Engineer: The target is a polymerase nucleotidyl transferase domain-containing protein from Cytophagales.

Target sequence: MITAVQNKQQVFERVQSHQSALKQFGAARLGLFGSFVRDEQTVDSDVDIVVKFQEGQKKIRNLLDMADYLEALMGRKTDLLTWEGMAEFVRKYVSNEVEFISFTD

Starting nanobody, numbered sequentially: QVQLVETGGGLVQPGGSLRLSCTASGFTYESRWDHWVRQAPGKGLEWLSSIKQNGGDKSYADSVKGRFTISRDNAKNTLYLQMNSLQPDDTAVYFCARLKRERGIMFGAYWGQGTQVTVSS

This is the structural model for those sequences.
Amino acid sequence: MITAVQNKQQVFERVQSHQSALKQFGAARLGLFGSFVRDEQTVDSDVDIVVKFQEGQKKIRNLLDMADYLEALMGRKTDLLTWEGMAEFVRKYVSNEVEFISFTD
Amino acid sequence: QVQLVETGGGLVQPGGSLRLSCTASGFTYESRWDHWVRQAPGKGLEWLSSIKQNGGDKSYADSVKGRFTISRDNAKNTLYLQMNSLQPDDTAVYFCARLKRERGIMFGAYWGQGTQVTVSS
């Protein structure tokens, strides 16, 4: 188990450095929201992540595998939402603060 | 059976205060994210505030920041919204919502039935 992320920059770096695995689970983009994106995280804070799937890759197995992978990768409890599956009021809230992490080629 | 029940709504004069409660009962998914949302007549849903299970990670919409306070009592499985300095445009049905969580995945929500808040002189 790697050490727990402590701030937004560490979340971004870990996602970027492990993007090959995340793409393999079907991710097109990952976004960070919640206390970590606002720099308001504490030692007890979860990492809140939203995923946009590649076309045709939003499958329950991919989602389950991605959730397990992200929690291990962050070293913290992690909440994963899908962009397409969240309730409209949640999407409006998330949209106001989300920072998406672009995958490099 | 999972239920969320809002109470505490009513008629109040401008400048007044109300405290809304939302009590969860039945077996639920592990709650990690609770919300207050409102719907004014003829409008869509407006997110107001959220709180995480630990009680310390709170957020507010700009329209209510400084006037509304979200809190929770985990022992009573109850979510609260203290609303101060109420104005007529706060008139709405207020809902609590608890996002479902399973195995780190957040999906859907449990909703209460709503409680009417009317601010009128």

Analyst: All structures and outcomes here are computed predictions, with nothing measured in a lab.

Engineer: Binder K52 salt-bridges target D48 and D79, while D57 and G104 hydrogen-bond to target S35 and L80. True or false: K52R+D57Y+G104Y strengthens binding.

Analyst: False; predicted binding gets far weaker. No reliable pose emerges, though larger side chains may crowd these polar contacts.

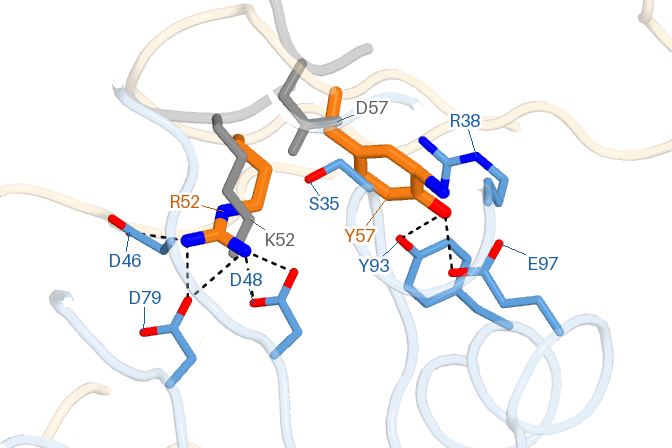
D57Y and K52R near target S35, D48 and D79, with old side chains gray, new ones orange and target residues blue. These views use one predicted model apiece and draw its polar contacts as dashes; the discussion ignores those that don't recur across predictions.

Engineer: Binder R32 pairs with target D46 but sits near positive K77. W33 touches target F33, L81, V90 and Y93; S50 has no steady partner. Is R32F+W33S+S50L better or worse?

Analyst: Better; predicted binding improves, making this the template for further mutations. F32 and S33 make no steady contact, while L50 meets target Y93. That packing, or relief of charge repulsion, may help.

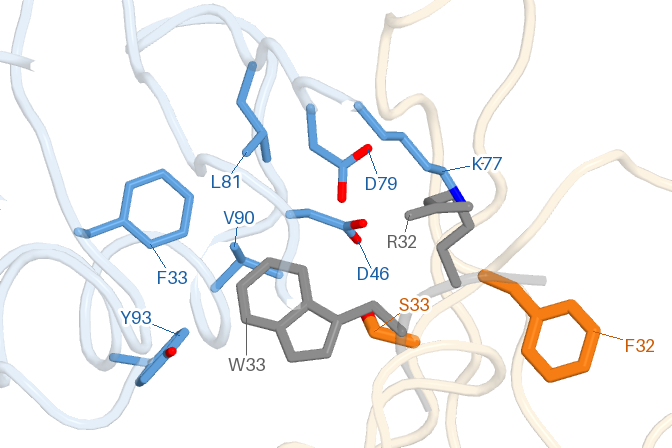
W33S and R32F near target D46, K77 and Y93.

Engineer: Binder S59 grazes target R38 and Y93, R101 salt-bridges target E71 and D79, and I105 touches target L63, L64 and A67. How does S59V+R101L+I105L stack up?

Analyst: Far behind the template in predicted binding, with no dependable pose. Leucine cannot replace arginine's salt bridges, a plausible cause.

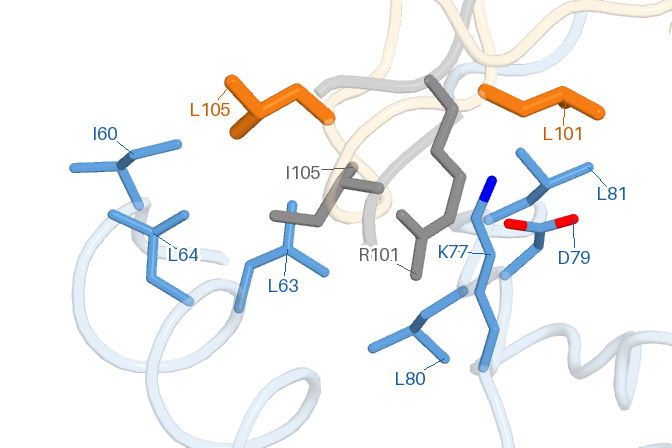
I105L and R101L near target L63, L64 and D79.

Engineer: Binder G104 bonds backbone to backbone with target L80; N54, K100 and F107 lack steady contacts. After N54W+K100V+G104N+F107V, does it bind more or less avidly?

Analyst: More avidly, the prediction suggests, so this becomes the template. N104 keeps the backbone bond and adds a hydrogen bond to target D68. The other three remain unengaged, and contacts shift elsewhere, so no single mutation earns the credit.

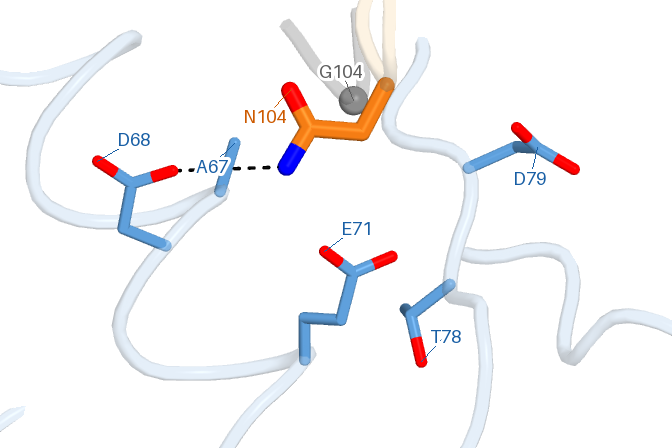
G104N near target D68 and E71.

Engineer: Binder R103 and N104 engage target D68, N104 also holds target L80, and A109 touches target F89. Does R103H+N104H+A109F strengthen binding?

Analyst: No, predicted binding falls sharply, and the pose is uncertain. Mostly neutral histidine may forfeit R103's salt bridge, and phenylalanine may crowd target F89.

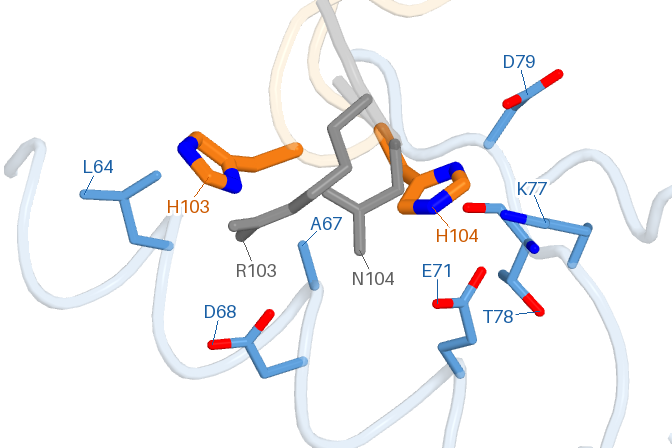
N104H and R103H near target L64 and D68.

Engineer: Binder F32 now rests against target D48 and D79, L99 touches target V90, and R103 pairs with target D68. True or false: F32L+L99F+R103Q strengthens binding.

Analyst: False; modelled binding is much weaker. Without a trustworthy pose, lost charge at 103 and excess bulk at 99 are only suspects.

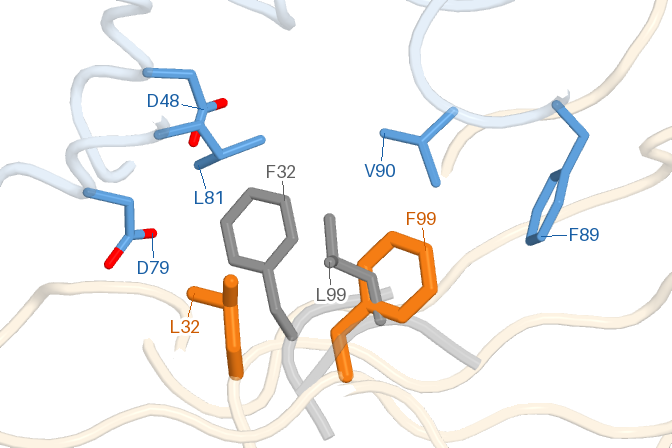
F32L and L99F near target D48, D79 and V90.

Engineer: Binder D57 salt-bridges target R38, K58 brushes target R38 and E40, and L99 meets target V90. Would D57Q+K58Y+L99Q bind better or worse?

Analyst: Much worse, by prediction. Q57 loses the salt bridge, Y58 only grazes target R38, and Q99 still meets target V90. Placing a polar amide against that hydrophobic side chain may add to the cost.

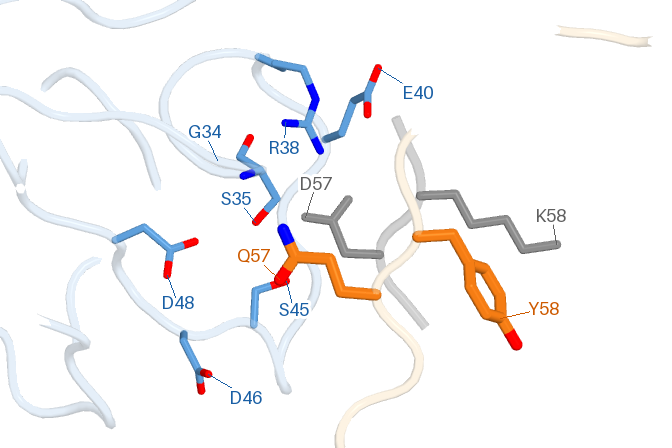
D57Q and K58Y near target S35, R38 and E40.

Engineer: Binder L50 touches target Y93, N104 bonds to target D68 and L80, and V107 has no steady partner. How does L50S+N104G+V107F, restoring three starting residues, compare?

Analyst: Ahead in predicted binding; it is the new template. S50 only skims target Y93, and G104 keeps just the backbone bond. However, binder V37 and W47 regain target F89, and S31 bonds to target K77. Smaller residues at 50 and 104 may let the binder settle better.

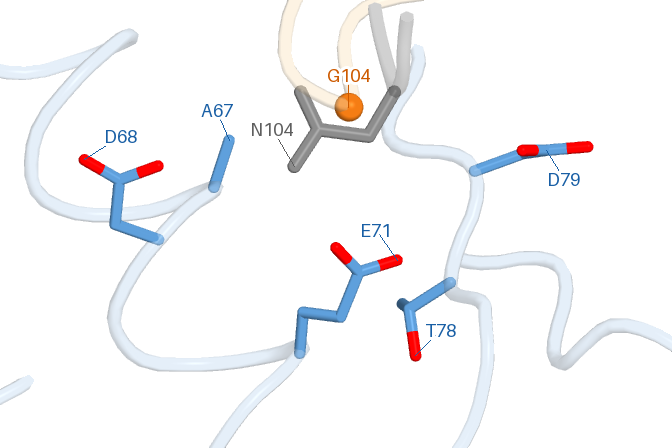
N104G near target D68 and E71.

Engineer: Binder S31 and S59 hydrogen-bond to target K77 and R38. L99 touches target V90, and R103 engages target L64 and D68. Is S31A+S59D+L99F+R103I more or less avid?

Analyst: Far less, the prediction suggests, with no convincing pose. As before, enlarging 99 accompanies neutralizing 103, and either could hurt.

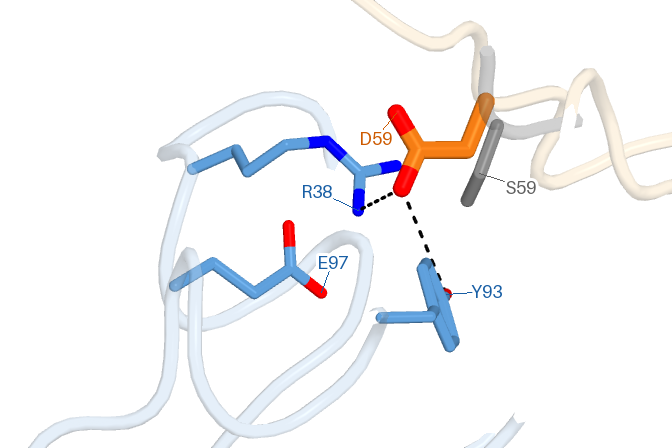
S59D near target R38, Y93 and E97.

Engineer: Binder F32 is now unengaged, W54 lies against target D44 and S45, and M106 against target D79 and L81. Does F32Y+W54N+M106I strengthen binding?

Analyst: No, predicted binding weakens greatly. Y32 stays unengaged, I106 keeps methionine's partners, and N54 merely brushes target D44. Losing tryptophan's broad surface may matter.

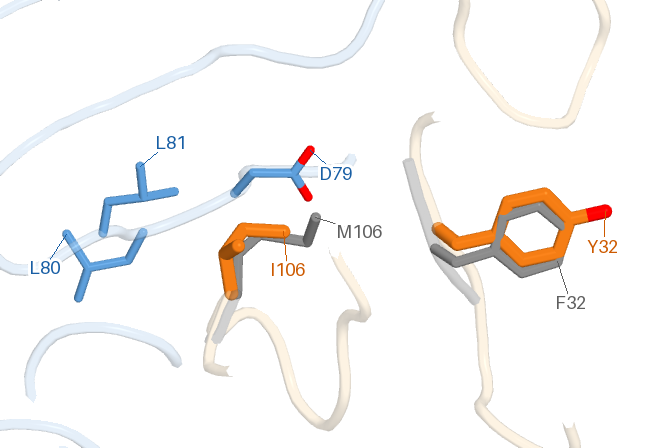
M106I and F32Y with target D79, L80 and L81.

Engineer: Binder Q53 has no steady contact, and W54 and M106 sit as before. True or false: Q53W+W54S+M106I strengthens binding.

Analyst: False; predicted binding gets weaker. Neither W53 nor S54 engages, while I106 lies against target D79, L80 and L81. A neighboring tryptophan apparently cannot stand in for W54.

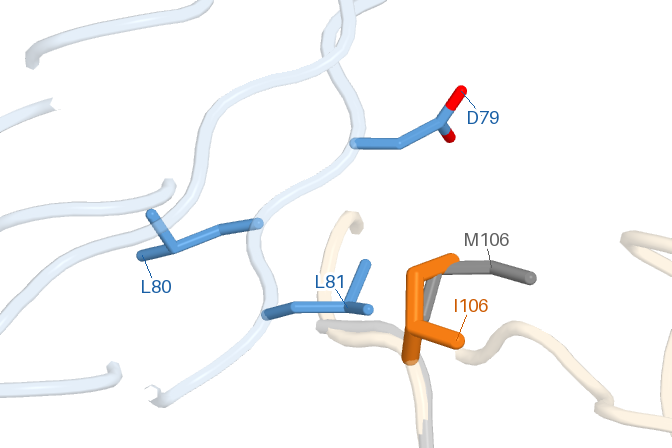
M106I near target D79, L80 and L81.

Engineer: Binder S59 bonds to target R38, R101 bridges target E71 and D79, and I105 touches target L63 and L64. Is S59R+R101K+I105L a better or worse mutant to order?

Analyst: Worse; expected binding drops steeply, leaving no reliable pose. Lysine keeps the charge but may miss arginine's hydrogen-bonding geometry, and R59 may repel target R38.

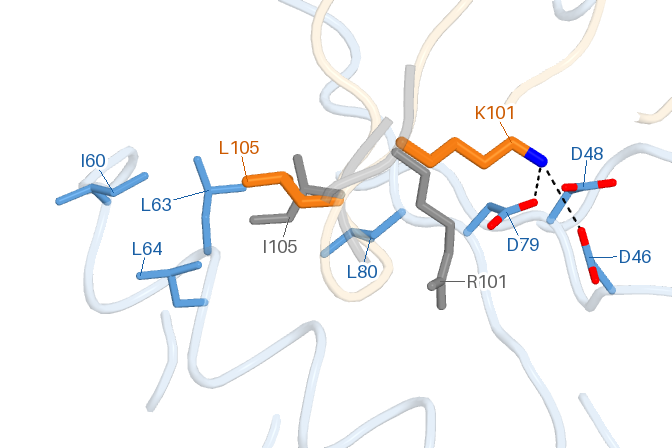
R101K and I105L near target L63, L64 and D79.

Engineer: Binder F32 and G108 lack steady contacts, W54 covers target D44 and S45, and M106 meets target D79 and L81. Where does F32Y+W54N+M106L+G108M stand?

Analyst: Far behind in predicted binding. Y32 gains a hydrogen bond to target D48 and L106 keeps its partners, but N54 and M108 are unengaged. The new bond seemingly cannot offset lost tryptophan packing and binder K52's lost bridge to target D79.

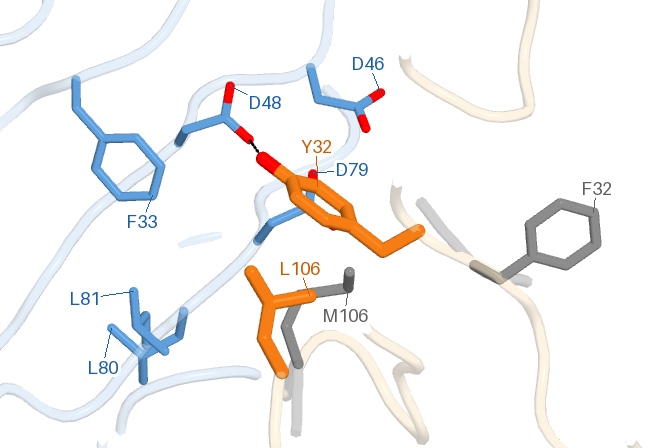
M106L and F32Y near target D48, D79 and L81.

Engineer: Binder D57 bonds to target S35, S45 and D46, and S59 to target R38. A97 touches target F89; R101 bridges target E71 and D79. Does D57L+S59F+A97G+R101L bind more or less avidly?

Analyst: Much less, as modelled. The pose is unresolved, but hydrophobic replacements probably strip several polar target groups of their partners.

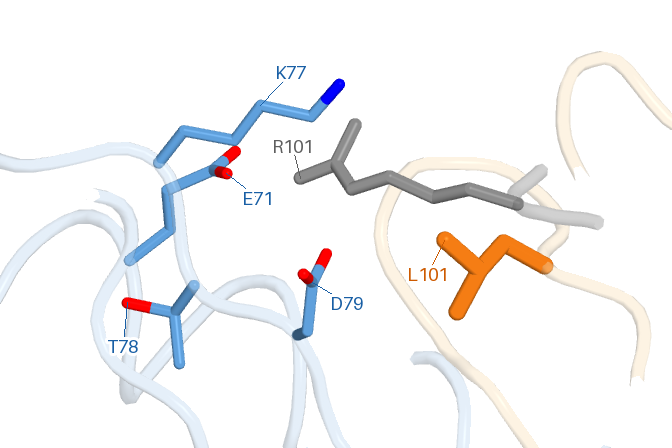
R101L near target E71, K77 and D79.

Engineer: Binder S31 bonds to target K77, W54 covers target D44 and S45, and I105 meets target L63 and L64. Does S31Q+W54Y+I105F strengthen binding?

Analyst: No, computed binding is far weaker, although Y54 hydrogen-bonds to the target backbone at D44 and D46. Q31 touches target K77 without bonding, and F105 retains only target L63. The ring may fit that helix poorly.

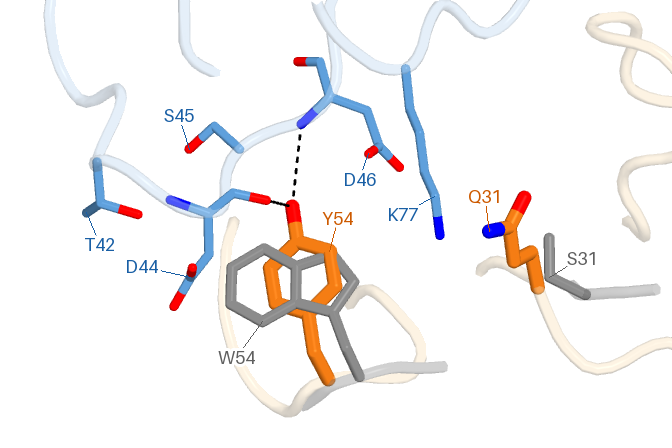
W54Y and S31Q near target D44, D46 and K77.

Engineer: Again binder F32 is unengaged, W54 lies on the target's D44 loop, and M106 on its D79–L81 strand. True or false: F32Y+W54D+M106L strengthens binding.

Analyst: False; predicted binding drops greatly. L106 keeps its contacts, but Y32 and D54 have no steady ones. Aspartate gives up the packing and may be repelled by that acidic loop.

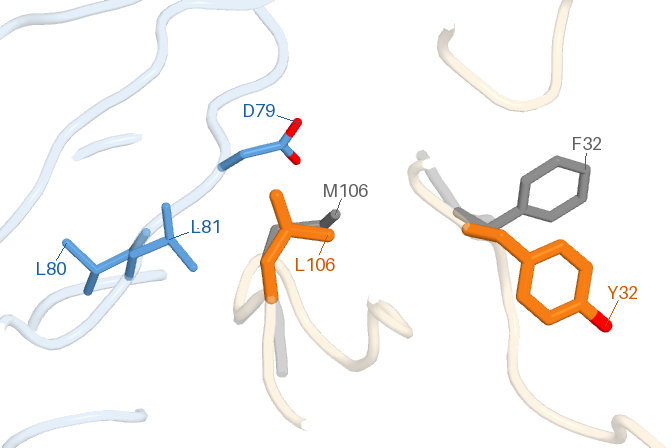
M106L and F32Y with target D79, L80 and L81.

Engineer: Binder S50 skims target Y93, S59 bonds to target R38, and R101 and R103 together bridge target E71, D79 and D68. Is S50A+S59R+R101G+R103K better or worse?

Analyst: Far worse in predicted binding. R59 gains a salt bridge to target E97 but sits beside positive target R38. A50 and G101 are unengaged, and K103 only grazes target L64 and A67. Losing both CDR3 arginines' bridges likely outweighs the gain.

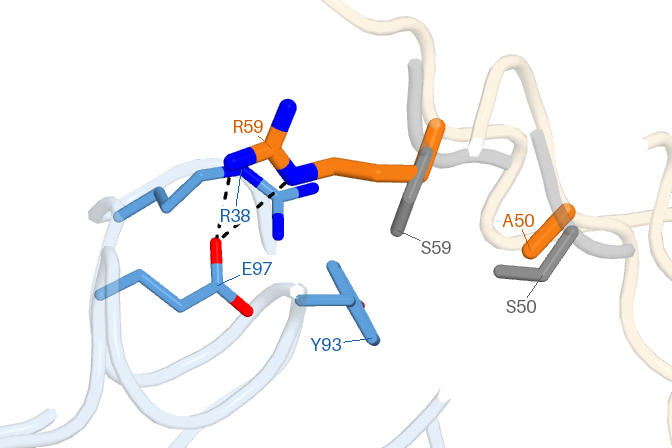
S59R and S50A near target R38, Y93 and E97.

Engineer: Which design ranks best overall?

Analyst: The template left by L50S+N104G+V107F. It differs from the start by R32F+W33S+N54W+K100V and is predicted to bind far better.

Final sequence: QVQLVETGGGLVQPGGSLRLSCTASGFTYESFSDHWVRQAPGKGLEWLSSIKQWGGDKSYADSVKGRFTISRDNAKNTLYLQMNSLQPDDTAVYFCARLVRERGIMFGAYWGQGTQVTVSS

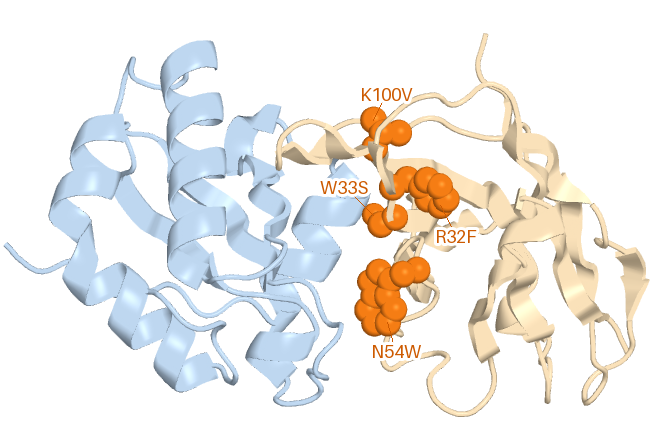
The final complex, target pale blue and binder pale orange, with side chains that differ from the start as orange spheres.

Engineer: What does this target want from a binder?

Analyst: The predictions favor positive side chains at binder K52, R101 and R103, facing target acids D46, D48, D68, E71 and D79. In CDR3, G104 and M106 make backbone bonds to target L80, while aliphatic I105 and L99 meet target helices. In CDR2, broad W54 covers target D44 and S45, and polar D57 and S59 supply hydrogen bonds. Hydrophobic framework residues V37, W47 and W111 gather around target F89.

The predictions disfavor mutants that replace those arginines or W54, swap L99, I105 or M106, or put rings at 104. Because the mutations always come in groups, each single-position preference remains an inference.